A phenylalanine on a loop, with a short strand close by, marks the binding site on this target, an N-acetylmuramoyl-L-alanine amidase domain-containing protein from Negativicutes. Every structure and change in binding described here comes from a computational model rather than an experiment.

Target: MREITLQELAALAENAKGEIRRIYLHWTAGHYNNTYDDYHLNITGDGTVWSSCGKLTEYKEHTWHRNSGAVAVSICCCADAVAYADGGVDFGSVPPTRQQLETLARVVAVLCRGLDLPIDDNYVMTHAEAADLDDYGPATTFERWDLWKLESADGTLQDGGALIRSKAKACCQW

Starting minibinder: MSLTIRVRFLSGGQSASSGHYRFALYIFDDDGKLVAIKTGSIPESEEDRLLEFFESFPDPESRERALEVFREFKERRR

Co-folded model of the target and the binder:
């Protein structure tokens, strides 16, 4: 696991253009400084980006039936989070940090630019969204619900995928 | 009535920096309806704490199933 800059990430993305066609977003369900090499990229609690690979094309198992041609980005958080069947979420003692969410948005923007992908729900999905499409997410078995919901700046609980994609689009106008 | 709890371990992190058992708890009511899911994380060096946690489940079947799932998870990793 190696710390990288967004400039280094941009180079990794350009080198994977045409081969990586999907981005899946996760949380680790772990602590702020525990990284997992199942994900190409981990974002620790302070917003630092860590790479587990020399190329984004390294095969990793992160999203059931969606691993090929995909890069996984995970934020290190939510070791004791709770999802309720009625739609509520308690993020627990290790909630997503502001720094993690800002960095995640920037990482998505950099990846989409280098990979030549639009920032939309076809190319950039949370694990919760992918799980719902494949019938193991919050709408059915709740087996995976990473980033299902997140708090927006005003404190309201919103769809996590939509929030991240919106923030990433804002980053594209640097 | 008692809540039913089922445990599933998250396989991931071959990284030496992880060092935690990560798991999900599925919590069901009397009618078998899922009411909550909770993540959990305990250092692998503190396995006794994990076993004590499973023994604290209110339902004997939930305790027995959690221990079985944990044993199977460890066997697959070895």
């Amino acid at each position: 696991m190696r710390e990288i800059t967004l400039q280094e990430l941009a180079a990794l993305a350009e080198n994977a253009k045409g081969e990586i066609r999907r981005i899946y977003l996760h949380w680790t369900a772990g602590h702020y400084n525990n990284t997992y090499d199942d994900y190409h990229l981990n974002i620790t609690g302070d917003g630092t980006v860590w790479s587990s690979c020399g190329k984004l094309t390294e095969y990793k198992e992160h999203t059931w039936h969606r691993n090929s041609g995909a890069v996984a980005v995970s934020i290190c958080c939510c070791a004791d989070a709770v999802a309720y069947a009625d739609g509520g979420v308690d993020f627990g003692s290790v909630p997503p940090t502001r720094q993690q969410l800002e960095t995640l948005a920037r990482v998505v923007a950099v990846l989409c630019r280098g990979l030549d992908l639009p920032i939309d729900d076809n190319y950039v999905m949370t694990h919760a969204e992918a799980a719902d499409l494949d019938d193991y997410g919050p709408a059915t078995t709740f087996e995976r619900w990473d980033l299902w919901k997140l708090e927006s700046a005003d404190g309201t609980l919103q769809d996590g995928g939509a929030l991240i994609r919106s923030k990433a689009k804002a980053c594209c106008q640097w | 009535m008692s809540l039913t709890i089922r445990v599933r371990f998250l396989s991931g992190g071959q990284s030496a920096s992880s060092g935690h058992y990560r798991f999900a708890l599925y919590i069901f009511d009397d009618d078998g309806k899922l009411v909550a899911i909770k993540t959990g994380s305990i250092p692998e060096s503190e396995e006794d704490r994990l076993l004590e946690f499973f023994e604290s489940f209110p339902d004997p079947e939930s305790r027995e199933r959690a221990l079985e799932v944990f044993r199977e998870f460890k066997e697959r990793r070895r």

The binder's third strand pairs with target residues 79–85, while its second strand and a nearby loop reach toward target residues 28–38. Each step makes swaps in the parent, the best binder so far, and is compared with it.

## Step 1

What does Q14→K/K38→L do?

Prediction: The pair is computed to be unfavorable. Loop residue Q14 makes a backbone hydrogen bond to target D37, whereas lysine only brushes D37 and D38. On the third strand, leucine keeps K38's contact with target V82. The lost bond may matter, but neither swap is tested alone.

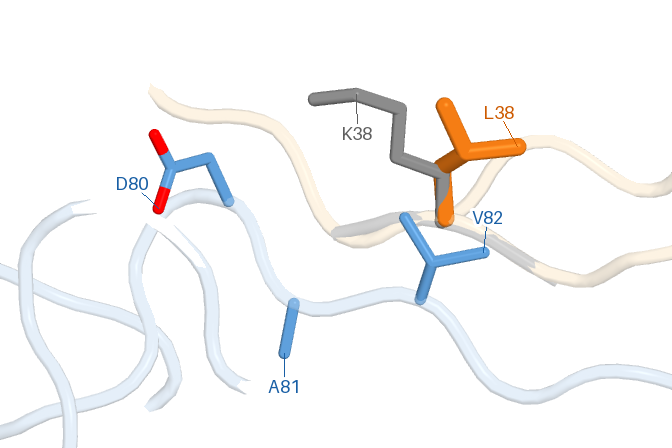
K38→L near target D80, A81 and V82, with the old side chain gray, the new one orange and target residues blue. Each close-up shows one of several predicted models, with close polar atoms joined by dashes; a bond that most other predictions lack is treated as absent in the text.

## Step 2

How does R8→H/G12→F/L34→Q fare?

Prediction: It is predicted to impair binding. On the first strand, histidine replaces R8's salt bridge to target E143 with a hydrogen bond. F12 gains contact with target D38, but polar Q34 barely reaches target F142, which leucine rests against. Weaker nonpolar contact there is one plausible cost.

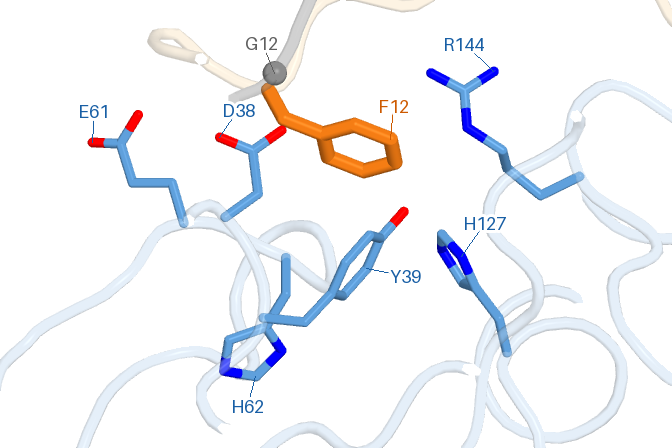
G12→F near target D38, Y39 and E61, with the parent laid onto the new pose.

## Step 3

What follows from L10→I/Q14→D/Y26→P?

Prediction: These swaps are predicted to be strongly deleterious. Position 10 stays peripheral, but D14 and P26 lose their holds on target D37 and E143, and the binder's R8 loses its salt bridge. Proline lacks a backbone NH and may distort the second strand, while aspartate brings negative charge toward an acidic target loop.

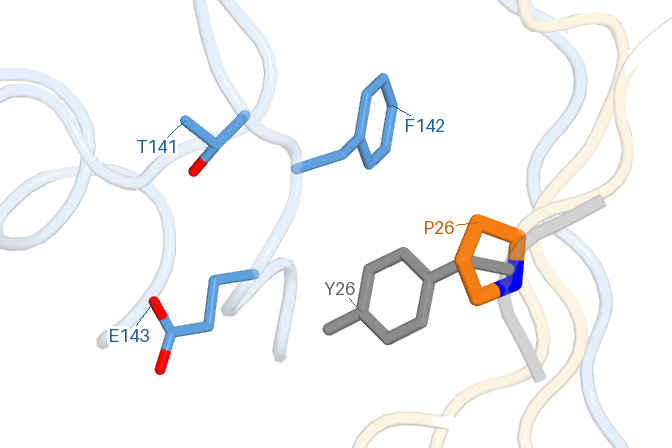
Y26→P beside target T141, F142 and E143.

## Step 4

Does R8→F/H20→E change binding?

Prediction: The result is predicted to be neutral. F8 gives up the salt bridge to target E143. On the second strand, H20 touches target H31 and hydrogen-bonds to N34, while glutamate bonds to both and to target Y36. Either the salt bridge matters little or the new bonds offset its loss.

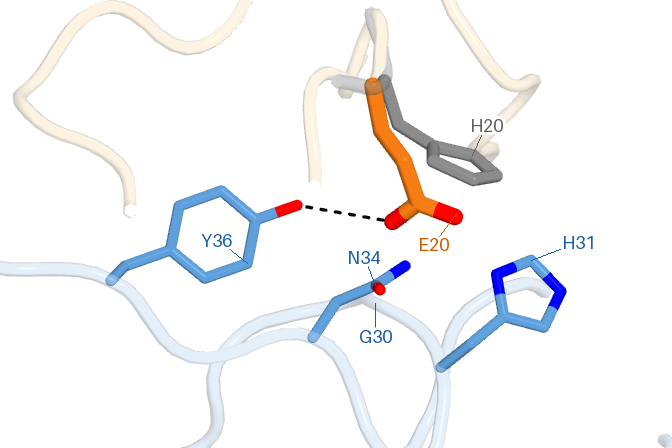
H20→E among target G30, H31, N34 and Y36.

## Step 5

How does the third strand take A36→S/I37→M?

Prediction: The change is computed to be highly unfavorable. In the parent, A36 lies against target Y84, while I37 pairs with target A83 and touches F142. The variant cannot be placed reliably, so contacts offer no explanation. Polar serine or long, flexible methionine might suit this nonpolar patch poorly.

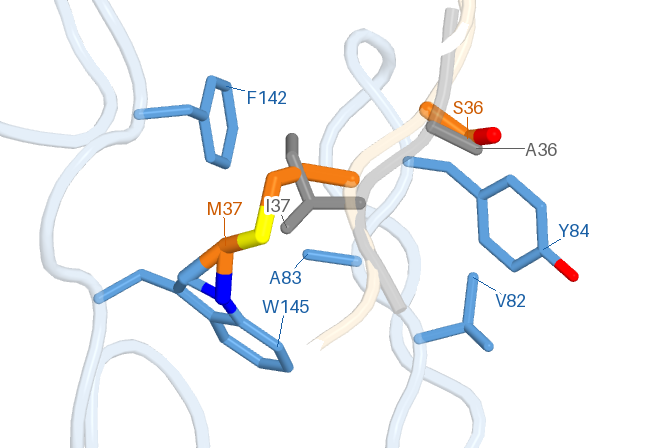
I37→M and A36→S near target A83, Y84, F142 and W145.

## Step 6

What is the effect of G13→K/Q14→S/L34→F?

Prediction: The combination is predicted to improve binding, and it becomes the parent. F34 spans target A85 and F142, where leucine meets only F142, and the binder's I37 gains contact with target A83 and W145. K13 keeps the backbone bond to target D38, although S14 and Y26 lose their target contacts. Broader nonpolar packing may help, as may lysine's charge near the acidic loop.

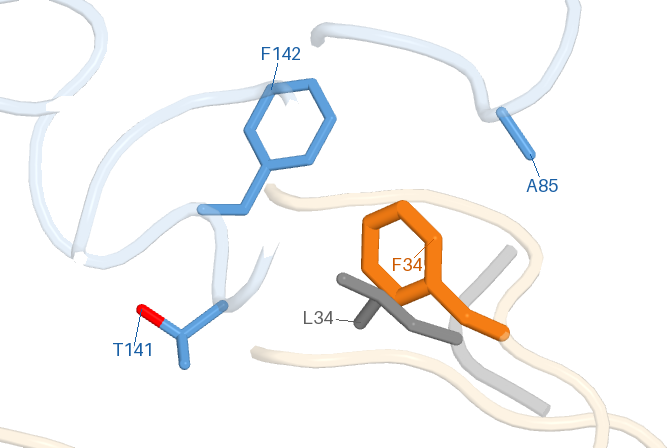
L34→F beside target A85, T141 and F142.

## Step 7

What comes of L10→K/R22→Q?

Prediction: Binding is computed to be about unchanged. Position 10 remains marginal. On the second strand, glutamine preserves R22's bond to the target T28 backbone and its contact with Y36, adding hydrogen bonds to target A29 and Y36. A positive charge at 22 therefore seems dispensable.

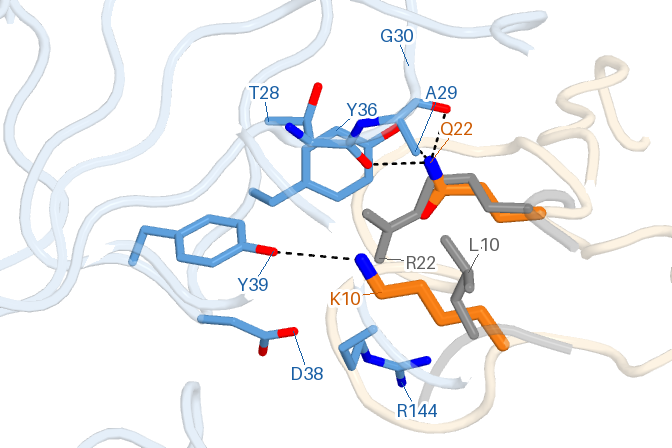
R22→Q and L10→K near target T28, A29, Y36 and Y39.

## Step 8

How does R22→K/F34→Y compare?

Prediction: It is predicted to impair binding severely. K22 still bonds to target T28 but leaves Y36, and Y34 keeps target A85 but leaves F142. The binder shifts, costing its H20 and T39 some contacts. Lysine lacks the flat end group of arginine and glutamine, which may matter beside an aromatic ring, though tyrosine's hydroxyl could also be responsible.

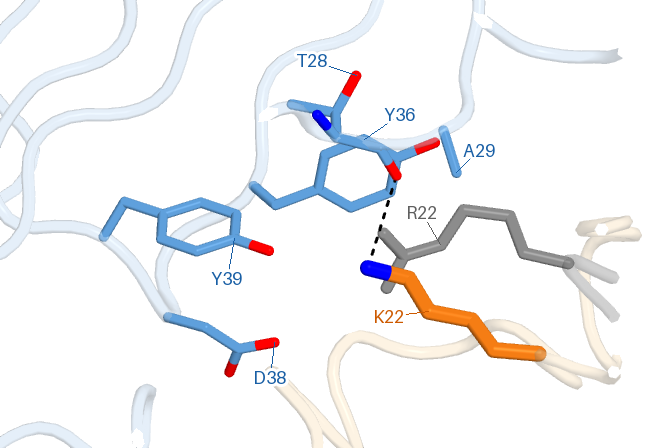
R22→K near target T28, A29 and Y36.

## Step 9

What happens with R22→N/K38→M?

Prediction: A strongly deleterious effect is predicted. N22 loses target T28 and Y36, while M38 keeps target V82 and adds D80. The binder again shifts, with the same losses at H20 and T39. Asparagine may be too short to reach where glutamine does.

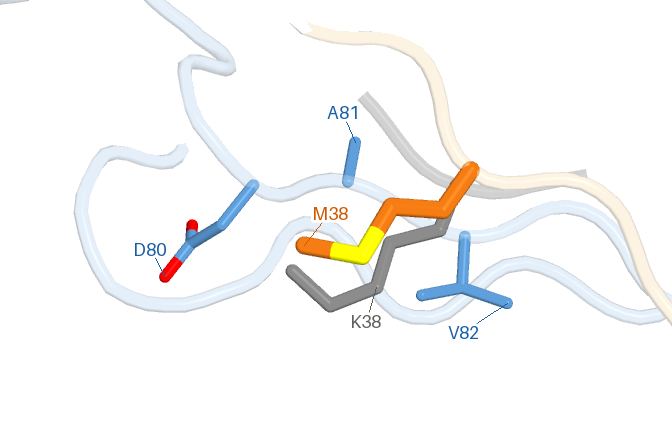
K38→M beside target D80, A81 and V82.

## Step 10

What does K13→D/R22→D/F34→H do?

Prediction: The trio is computed to be very unfavorable. It replaces the residues meeting target D38, T28, Y36 and F142, and no dependable pose emerges. Repulsion between the new aspartates and target D37 and D38 is possible, but there are no contacts to confirm it.

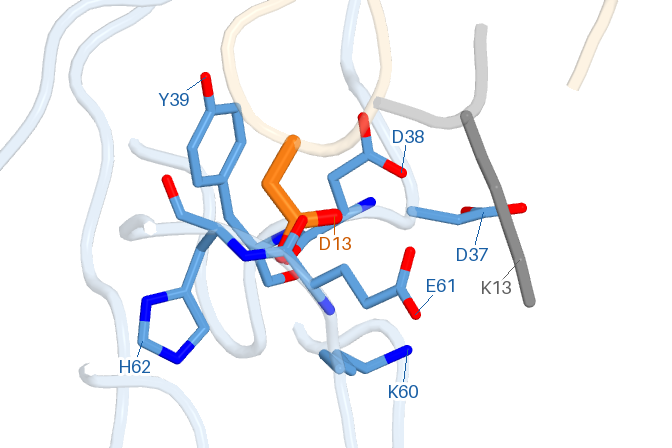
K13→D near target D37, D38 and E61, with the variant laid onto the parent's pose.

## Step 11

How does V35→L/I37→V fare?

Prediction: The pair is predicted to be beneficial and is carried forward. Both third-strand residues keep their backbone pairing, with target A85 and A83 respectively, and valine still touches target A83, F142 and W145. The binder's Y26 gains a hydrogen bond to the F142 backbone. The fit may be subtly better, but the contacts explain little.

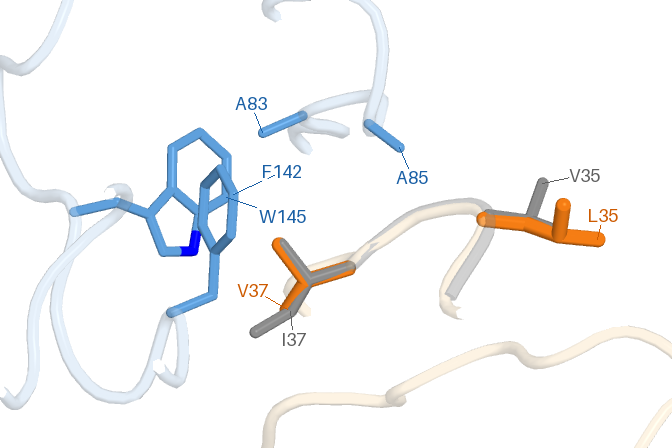
I37→V and V35→L near target A83, A85, F142 and W145.

## Step 12

What follows from R22→Q/Y26→N?

Prediction: These swaps are predicted to impair binding. Q22 makes the same contacts as in step 7. N26 trades tyrosine's packing and hydrogen bond with target F142 for a bond to the T141 backbone, and the binder's S14 and S15 lose bonds to target T35. Since Q22 appears tolerated in an earlier parent, losing the ring is the likelier cause.

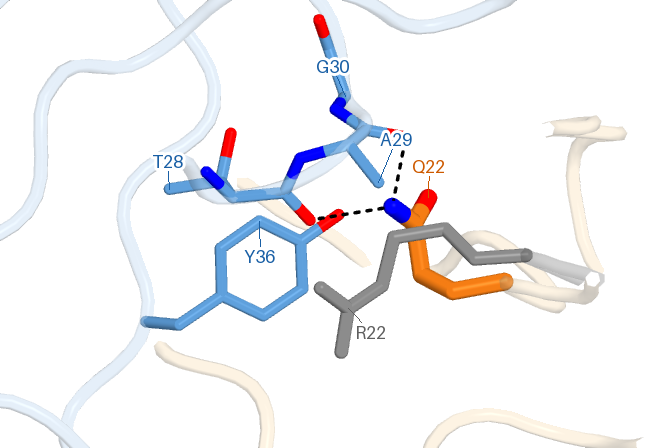
R22→Q among target T28, A29, G30 and Y36.

## Step 13

What is the effect of F34→L/T39→V?

Prediction: It is computed to be unfavorable. L34 retains target F142 but not A85. On the third strand, valine keeps the backbone pairing with target A81 but lacks the hydroxyl that bonds T39 to the target backbone from C78 to A81. The binder's H20 also loses target H31 and N34. Either swap could contribute.

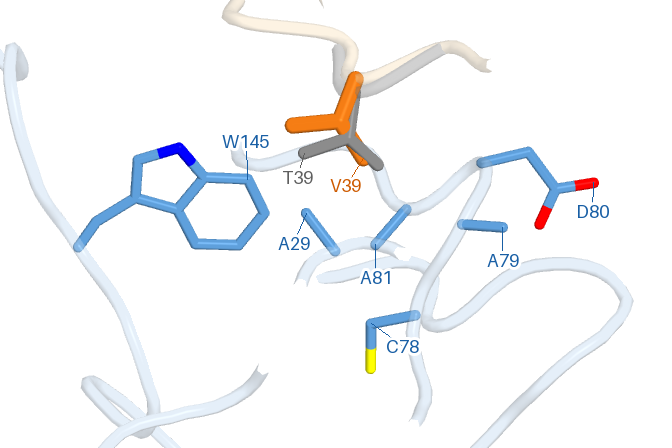
T39→V among target A29, C78, A79, D80, A81 and W145.

## Step 14

How does K13→H/K38→M compare?

Prediction: The outcome is predicted to be deleterious. In this parent K13 pairs with the target D37 backbone; histidine bonds to target E61 instead, and neighboring S14 loses target T35. M38 again touches target D80 and V82. A loosened loop could explain the loss, as could removing positive charge near acidic residues.

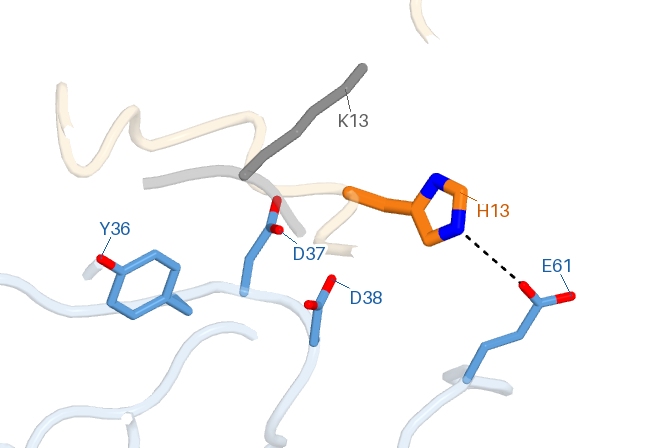
K13→H near target Y36, D37, D38 and E61.

## Step 15

What comes of R22→K/L35→I/K38→E?

Prediction: Binding is predicted to be heavily impaired. The replaced residues meet target T28, Y36, A85 and V82, but the variant's position is too uncertain to trace contacts. K22 also features in the large loss at step 8, and glutamate could be repelled by target D80.

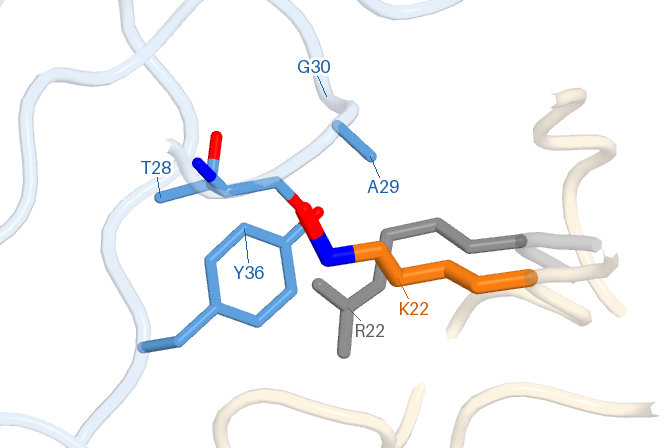
R22→K near target T28, A29, G30 and Y36.

## Step 16

What happens with G12→H/Y26→F/T39→V?

Prediction: The set is computed to be unfavorable. H12 finds no lasting partner, and the binder's K13 trades its pairing with target D37 for a salt bridge to E61. F26 still touches target F142 but cannot bond to its backbone, and V39 again lacks threonine's side-chain bonds. The missing hydroxyls plausibly contribute.

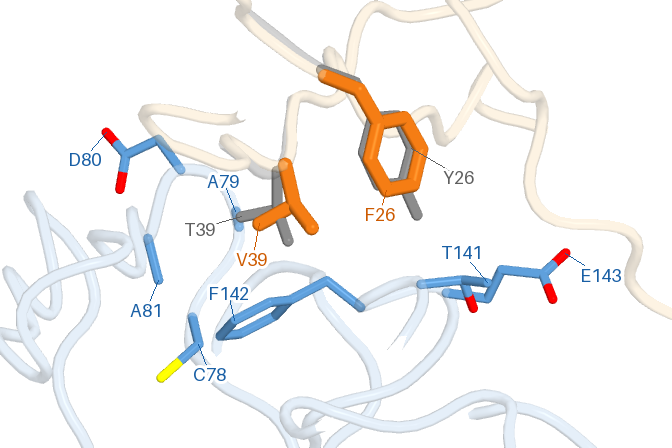
T39→V and Y26→F near target C78 to A81 and T141 to E143.

## The resulting design

The best design combines G13→K/Q14→S/L34→F with V35→L/I37→V. It has a confidently modelled interface and is predicted to bind far better than the start.

Final sequence: MSLTIRVRFLSGKSSASSGHYRFALYIFDDDGKFLAVKTGSIPESEEDRLLEFFESFPDPESRERALEVFREFKERRR

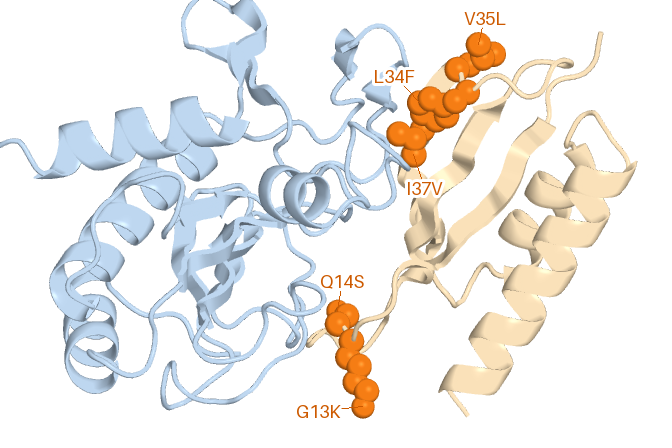
The final complex, with the target pale blue, the binder pale orange and side chains that differ from the start as orange spheres.

## What this target wants

Because the swaps come in groups, preferences at single positions are inferences. The predictions favor a third strand paired along target A79 to A85, with binder T39 offering its hydroxyl to the target backbone. They favor nonpolar side chains around target A83 to A85, F142 and W145: phenylalanine at binder position 34, leucine at 35, alanine at 36 and valine at 37.

Elsewhere on the binder, they favor tyrosine at 26 beside target F142, arginine or glutamine at 22 to reach target T28 and Y36, and lysines at 13 and 38 near acidic residues. Positions 8, 10 and 20 look more permissive.

The predictions argue against lysine, asparagine or aspartate at 22, proline at 26, polar groups at 34 and valine at 39. They also disfavor A36→S/I37→M and added negative charge near target D37, D38 or D80.